The target is a CENP-V/GFA domain-containing protein: MTTETYKGSCHCGAVRFEVRTALTPAGRCNCSLCRRKGALMTPMIDVADVKIVSGEESLTLYQFNTRTAKHYFCKHCGIYPFHQTRKAPNLWRANIGCLDGVDPYALEAGVADGASLSVLEDA

The starting antibody Fv, with heavy and light chains each numbered sequentially: VH: EVQLVQSGAEVKKPGESLKISCKGSGYYLDFYNMGWVRQMPGKGLEWMGDINLENSETYYSEKFKVQVTISADKSISTAYLQWSSLKASDTAMYYCARQPIGFLGLLWYWGQGTLVTVSS VL: DIVMTQTPLSLSVTPGQPASISCRSSQSLLDSKGKNLLHWYLQKPGQSPQLLIYEASDRYEGVPDRFSGSGSGTDFTLKISRVEAEDVGVYYCMQSLQRPYTFGQGTKVEIK

Co-folded model of the target and the binder:
Amino acid sequence: MTTETYKGSCHCGAVRFEVRTALTPAGRCNCSLCRRKGALMTPMIDVADVKIVSGEESLTLYQFNTRTAKHYFCKHCGIYPFHQTRKAPNLWRANIGCLDGVDPYALEAGVADGASLSVLEDA
Amino acid sequence: EVQLVQSGAEVKKPGESLKISCKGSGYYLDFYNMGWVRQMPGKGLEWMGDINLENSETYYSEKFKVQVTISADKSISTAYLQWSSLKASDTAMYYCARQPIGFLGLLWYWGQGTLVTVSS
Amino acid sequence: DIVMTQTPLSLSVTPGQPASISCRSSQSLLDSKGKNLLHWYLQKPGQSPQLLIYEASDRYEGVPDRFSGSGSGTDFTLKISRVEAEDVGVYYCMQSLQRPYTFGQGTKVEIK
């Protein structure tokens, strides 16, 4: 509901970022990638409200299926700090578990239907 | 590490064409702008324009918009600066520079520069 | 276009002494999010420019804490608390509020 600025990082600290975002509605996708990563994600954020303060070089990219969404991970600790959505290149989501001072377990989560997007079961 | 590697120094004559390059590496983020900065001998820095690598949208400073063409090849993370007909007054150092995500216009990462010499 | 004016254009400093460089813009550099989009670069002799301070007062990673930036709106200052030999070069302010982005004229800092 309330938009605020949050500092965030991966676990090892190599990737540090800031996002200006609301925390609700928070969500998880049920696609094959998202069900495995288990991350609770912010609403969509315009990239103008995302800052990568350090560690761009520590990010690695994963794409699957349509290869439109861009999924970023820290290459050192494996944490998933944010992604670029399928909807538009400027629309991103951040992993709430990476945000300082936020308890993701205190938030209610919605589910986005992405189950048709699977590398493992694609025919 | 993030690196911007520019093509090598050029010695040209007036009227010749030239295309110089700036290749980025060490990152997978591709929603960003690459800018070009000119420095004439003994002079300060001048912002020439930029290009969005995601969609190739370009902006030129008015001073430069008929003098150069800015383009990009997203598939190889490369931006280009090109002249169709060089003049002696184009003799300068040319830098590329890239912003990090969320810092529009901030020139965070810089290439090593490409010296262009146009002798008349 | 936003005009950026630096003063002084040249500065000769005894090692260990402070230095101060002013940058004035022709219009406010404060954006809608309350950030001043004014940045400081150093170009050491024979090198590419390097970022020192961004958004008026934030130090780029690895920049020594003897460098500090301040100011808001149209008036900005870069301070070096104790100038060292490695600090010689030309200092530029730059605005990124709107295209075309513009630099100040540069301030050459020398050791005397």

All structures and binding effects here come from computational prediction, not measurement.

## Heavy D30T

Heavy D30, in CDR-H1, lies against target K70 and forms a salt bridge with it. Introducing D30T leaves the predicted affinity essentially unchanged. The threonine hydrogen-bonds to the same lysine, so a neutral polar partner seems to serve about as well as a charged one. The parent sequence keeps its aspartate.

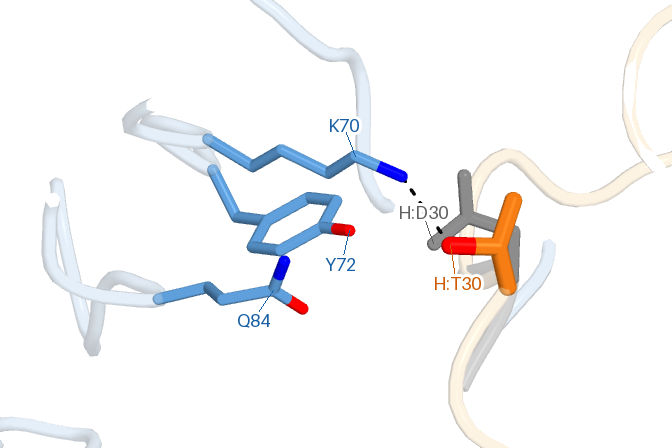
Heavy D30T, with the old side chain gray, the new one orange and target K70, Y72 and Q84 blue. In every panel, a dashed line is a polar contact in that particular model; a bond that most other predictions lack is treated as absent in the text.

## Heavy F31Y/light E61D

Heavy F31 nestles against target V47, P89 and N90, while light E61 in CDR-L2 grazes target S54. If the binder undergoes heavy F31Y/light E61D, the complex is expected to form about as readily. Tyrosine keeps the ring's contacts, and the aspartate pairs with target R16, though without evident net benefit. Neither mutation is kept.

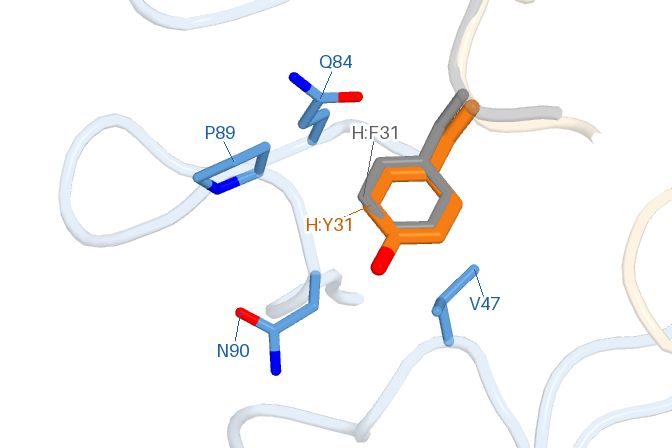
Heavy F31Y beside target V47, Q84, P89 and N90.

## Heavy W108M/light E55A

Heavy W108 in CDR-H3 only brushes target V53, whereas light E55 in CDR-L2 forms a salt bridge with target K51. Against the parent sequence, heavy W108M/light E55A is predicted to bind far more weakly and is dropped. The mutant cannot be placed reliably on the target. Losing the charge pair is a plausible cause, but the tryptophan may also support its loop.

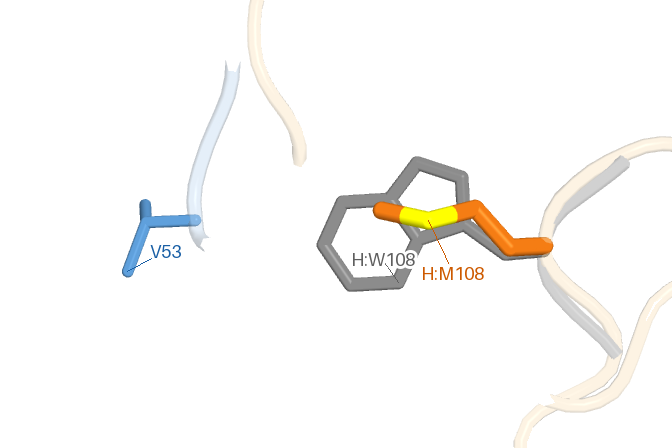
Heavy W108M, laid onto the parent's pose, near target V53.

## Heavy Y28W/light E61M

Heavy Y28 in CDR-H1 rests on the target strand carrying T60 and L61, and light E61 skims target S54. Introducing heavy Y28W/light E61M sharply lowers the predicted affinity, so the parent stands. No dependable binding geometry emerges. The indole may be too bulky for this spot, although its effect cannot be separated from removing the light-chain charge.

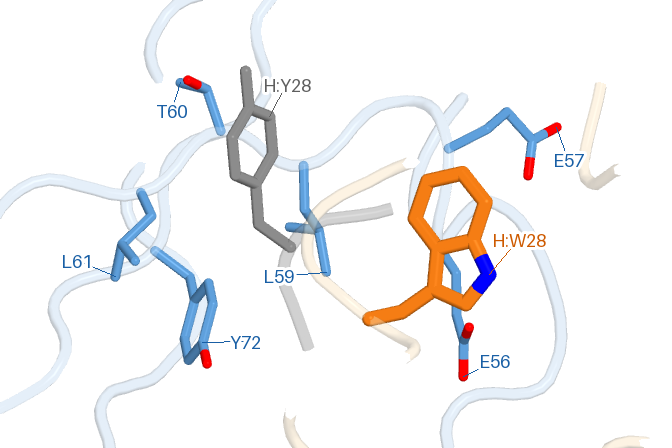
Heavy Y28W, superimposed on the parent's pose, with target L59, T60, L61 and Y72.

## Heavy Y28L

Here the tyrosine over target T60 and L61 changes alone. With heavy Y28L, the complex is expected to form less readily, and the mutation is discarded. The modelled arrangement is too uncertain to read contacts from. Leucine may give up the flat ring's packing without offering a shape that fits in its place.

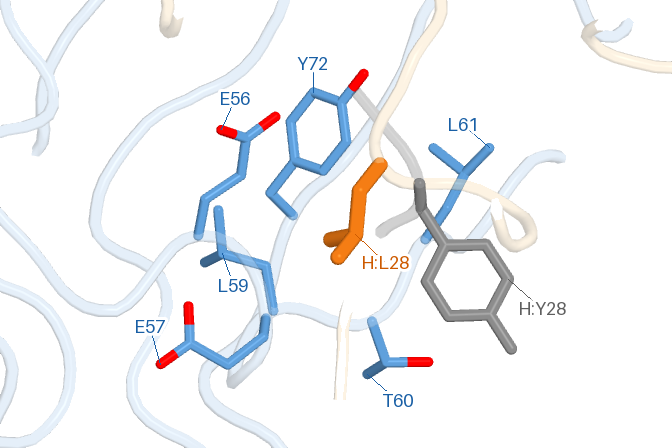
Heavy Y28L near target L59, T60, L61 and Y72.

## Heavy Y28V

Heavy Y28V swaps the same ring on target T60 and L61 for a short, beta-branched side chain. Compared with the parent sequence, predicted binding is stronger. Valine retains both contacts and adds target L59 and Y72. Since leucine fares worse than tyrosine, being smaller and aliphatic is not enough; the compact, branched shape probably seats better in this patch. This mutant becomes the parent.

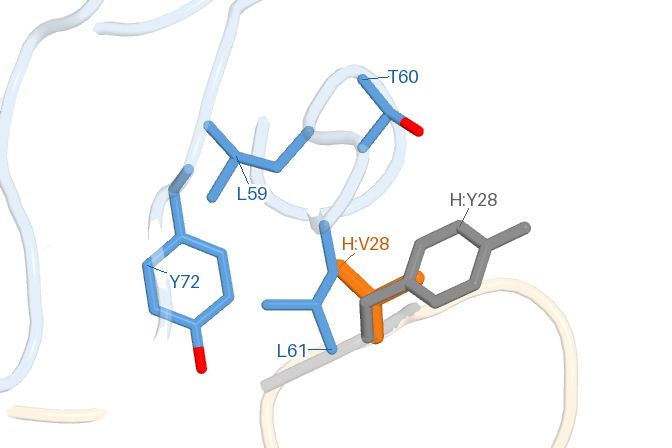
Heavy Y28V with target L59, T60, L61 and Y72.

## Heavy E54W

Heavy E54 in CDR-H2 makes a salt bridge to target K70 and touches target P89. Introducing E54W leaves the computed affinity about where it was. Tryptophan keeps the proline contact but loses the bridge, which may be dispensable because heavy D30 also pairs with that lysine. The glutamate stays.

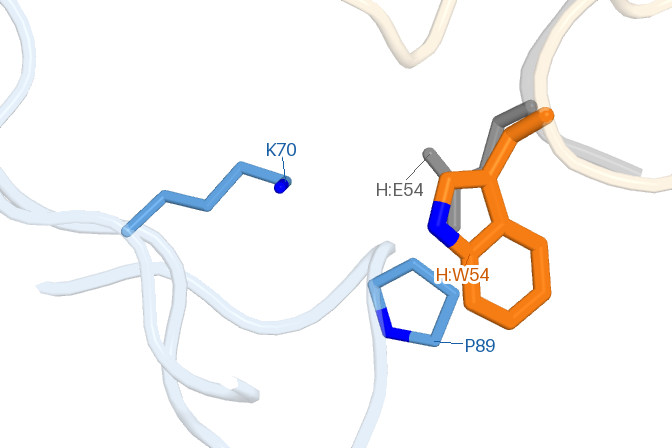
Heavy E54W beside target K70 and P89.

## Heavy Q99S/light K35Y

Heavy Q99 in CDR-H3 has no consistent target contact, while light K35 in CDR-L1 sits near another positive charge, target K51. If the binder undergoes heavy Q99S/light K35Y, the complex is predicted to form more readily. The tyrosine lies against target K51, and the serine finds no lasting partner. Trading repulsion for packing is the likeliest explanation, though an indirect contribution from serine remains possible. Both mutations are carried forward.

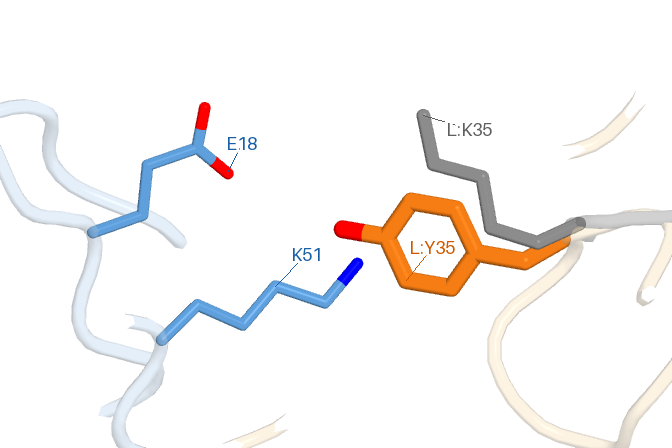
Light K35Y with target E18 and K51.

## Heavy Y27R/V28Y

In CDR-H1, heavy Y27 leans on target E56, and heavy V28 covers target L59, T60, L61 and Y72. Relative to the parent sequence, Y27R/V28Y is far weaker in predicted binding and is set aside. There is no trustworthy model of its contacts. Restoring tyrosine presumably forfeits the valine's fit, and arginine, despite the nearby acid, may add a cost of its own.

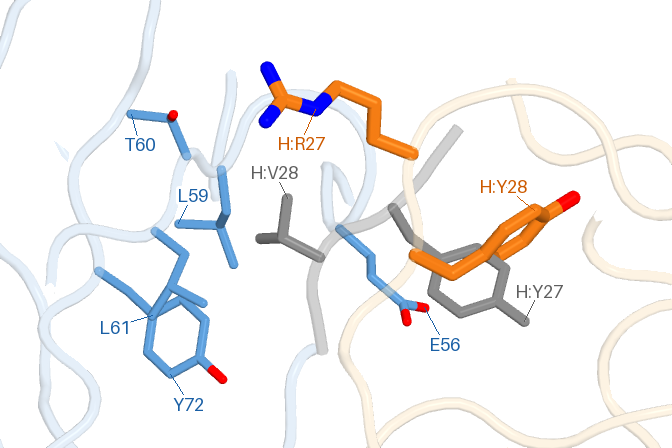
Heavy Y27R/V28Y with target E56, L59, T60, L61 and Y72.

## Heavy N33Y

Heavy N33 belongs to CDR-H1 but does not steadily engage the target. Introducing N33Y makes little difference to the predicted affinity. Even the larger tyrosine gains no persistent contact, suggesting that this position lies outside the binding surface. The parent is unchanged.

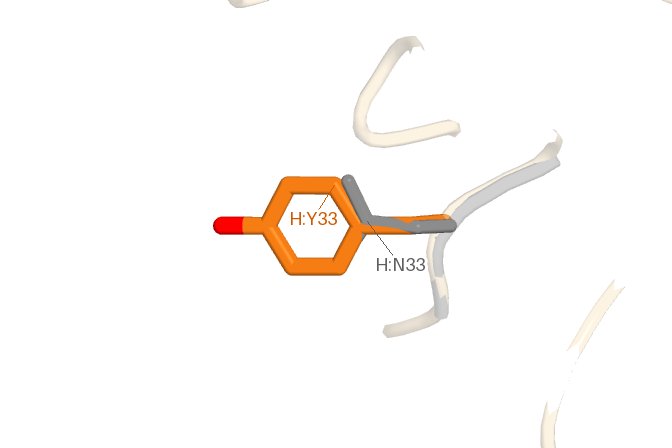
Heavy N33Y, with no target residue close enough to draw.

## Heavy Y27Q/light Y54F

Heavy Y27 lies against target E56, and light Y54, a framework residue, just reaches target V53. With heavy Y27Q/light Y54F, the complex is expected to form less readily. Glutamine still meets target E56, but phenylalanine has no stable contact, and heavy I101 loses its packing against target W92. Either mutation might subtly shift how the loops sit. Neither is retained.

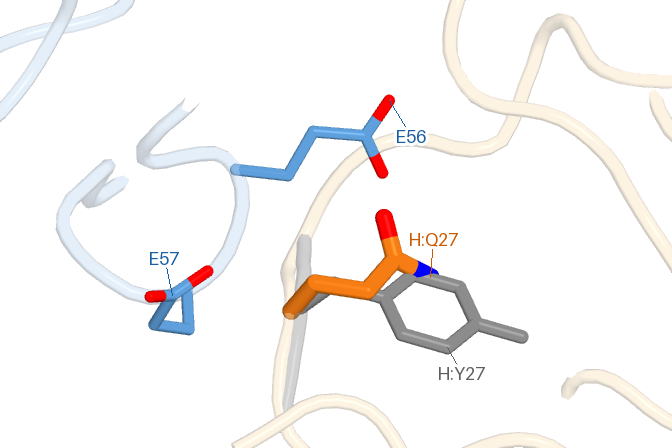
Heavy Y27Q beside target E56 and E57.

## Heavy I101P

Heavy I101 in CDR-H3 contacts target V47, V50, I52 and W92, and shares a main-chain hydrogen bond with that I52. Against the parent sequence, I101P is predicted to bind more strongly, and it becomes the new parent. Proline touches only target V47 and I52, and the hydrogen bond goes, as does one from light K33 to the target A48 backbone. Heavy L29, meanwhile, gains contact with target W92. These contacts hardly explain the improvement; perhaps proline stiffens the loop in a suitable conformation.

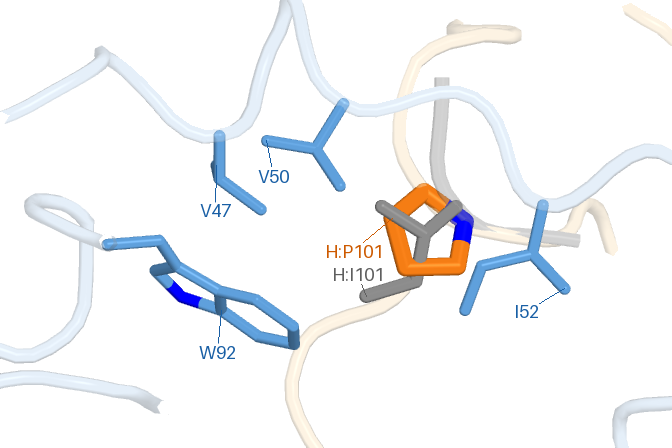
Heavy I101P among target V47, V50, I52 and W92.

## Heavy D30T in the current parent

Heavy D30 still lies against target K70 in a salt bridge. Introducing D30T into this background leaves the predicted affinity much the same. Threonine again substitutes a hydrogen bond to the lysine, supporting the idea that the charge is optional here. Aspartate remains in the parent.

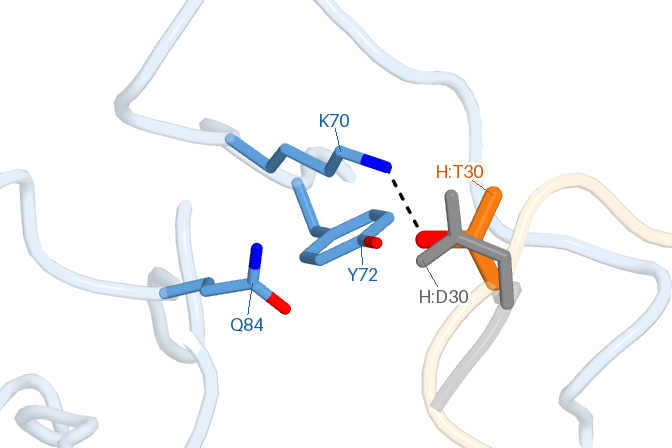
Heavy D30T near target K70, Y72 and Q84.

## Heavy G102W/light E61L

Heavy G102 in CDR-H3 hydrogen-bonds to target V50, backbone to backbone, and light E61 lightly touches target R16 and S54. If the binder undergoes heavy G102W/light E61L, the complex is predicted to form far less readily, and both mutations are dropped. The binder's placement becomes uncertain. Such a close backbone approach may leave no room for tryptophan, but replacing an acid near target R16 could also hurt.

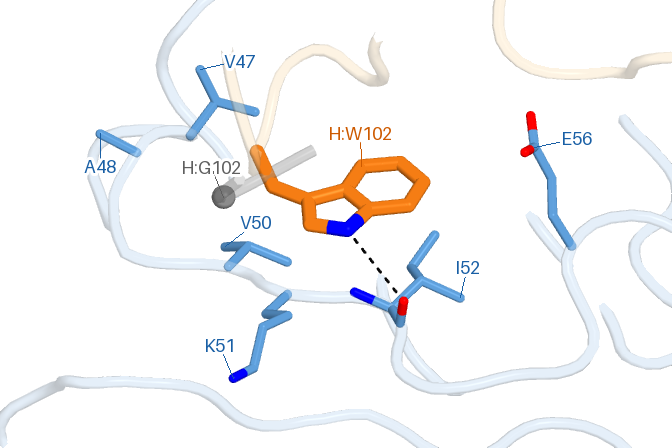
Heavy G102W with target V47, A48, V50, K51 and I52.

## Heavy L29I/L106V

Heavy L29 in CDR-H1 sits among target I52, E56, L59, Y72 and W92, while heavy L106 in CDR-H3 has no regular target partner. Compared with the parent sequence, L29I/L106V gives stronger predicted binding, and both mutations are kept. Isoleucine holds the same neighbours except target I52, and valine stays off the interface, so the contacts offer no clear reason. Beta-branching might steady either loop.

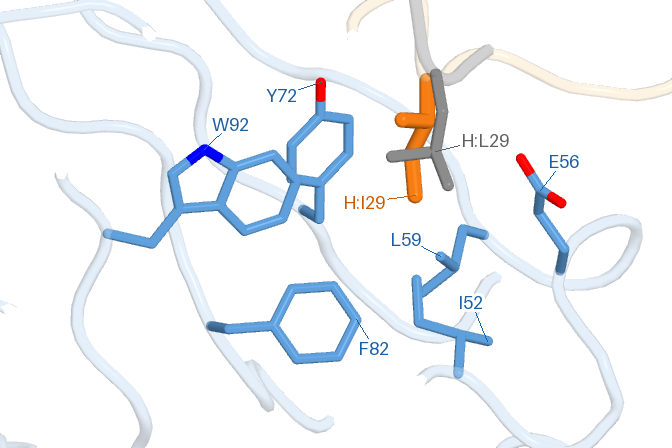
Heavy L29I among target I52, E56, L59, Y72 and W92.

## Heavy F31W/P101I

Heavy F31 meets target V47, P89 and N90, and heavy P101 now touches only target V47. Introducing F31W/P101I lowers the predicted affinity, so the parent stands. Tryptophan keeps the ring's partners, and isoleucine regains target W92 and the backbone bond to target I52. Hydrogen bonds also appear from heavy E54 to target Q84 and from light K33 to target A48, while light E61 loses a salt bridge to target R16. Removing proline probably contributes, given its earlier benefit alone, though the larger ring may too.

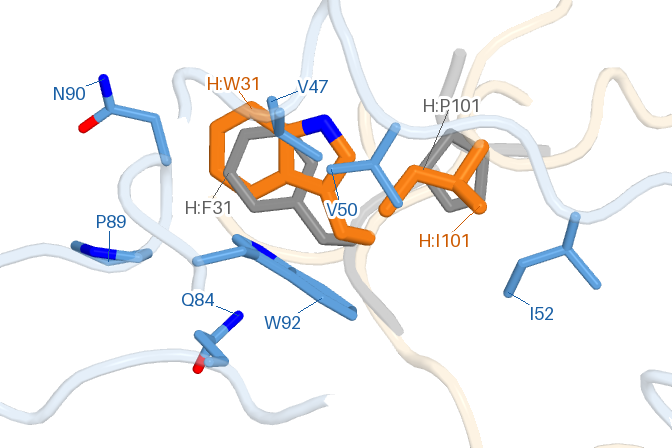
Heavy F31W/P101I with target V47, I52, P89, N90 and W92.

## The resulting design

The best design carries heavy Y28V/L29I/Q99S/I101P/L106V and light K35Y. It is predicted to bind far better than the start, with a confidently modelled interface.

Its sequence: VH: EVQLVQSGAEVKKPGESLKISCKGSGYVIDFYNMGWVRQMPGKGLEWMGDINLENSETYYSEKFKVQVTISADKSISTAYLQWSSLKASDTAMYYCARSPPGFLGVLWYWGQGTLVTVSS VL: DIVMTQTPLSLSVTPGQPASISCRSSQSLLDSKGYNLLHWYLQKPGQSPQLLIYEASDRYEGVPDRFSGSGSGTDFTLKISRVEAEDVGVYYCMQSLQRPYTFGQGTKVEIK

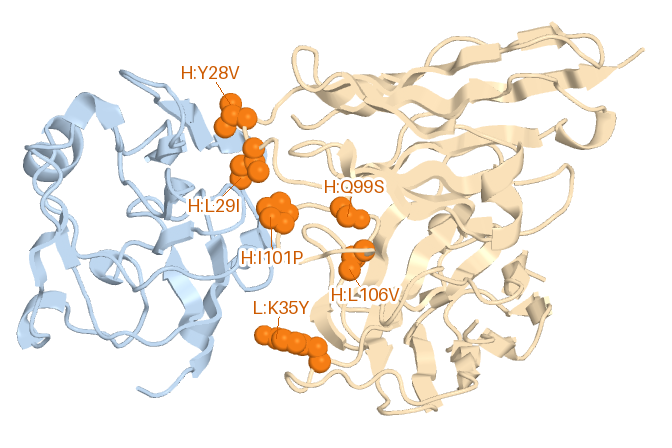
The whole final complex, with the target pale blue, the binder pale orange and side chains that differ from the start as orange spheres.

The predictions favor a compact hydrophobic CDR-H1 surface against target L59, L61, Y72 and W92, with valine at heavy 28 and isoleucine at heavy 29, the latter tested only alongside heavy L106V. Aromatics flank it, heavy Y27 on target E56 and heavy F31 on target V47, P89 and N90. In CDR-H3 they favor proline at heavy 101, even at the cost of a hydrogen bond, while the unvaried heavy F103 covers target K51 and V53.

Complementary charges surround this core: heavy R98 pairs with target E56, and light K33, E55 and E61 with target D49, K51 and R16, respectively. Heavy D30 and E54 share target K70, and each tolerates the replacement tried. Tyrosine appears preferable to lysine at light 35, although its packing does not persist in the final model.

The predictions argue against leucine or aromatics at heavy 28. More tentatively, because the evidence comes from paired mutations, they disfavor bulk at heavy 102, replacing heavy Y27, and nonpolar residues at light 55 or 61.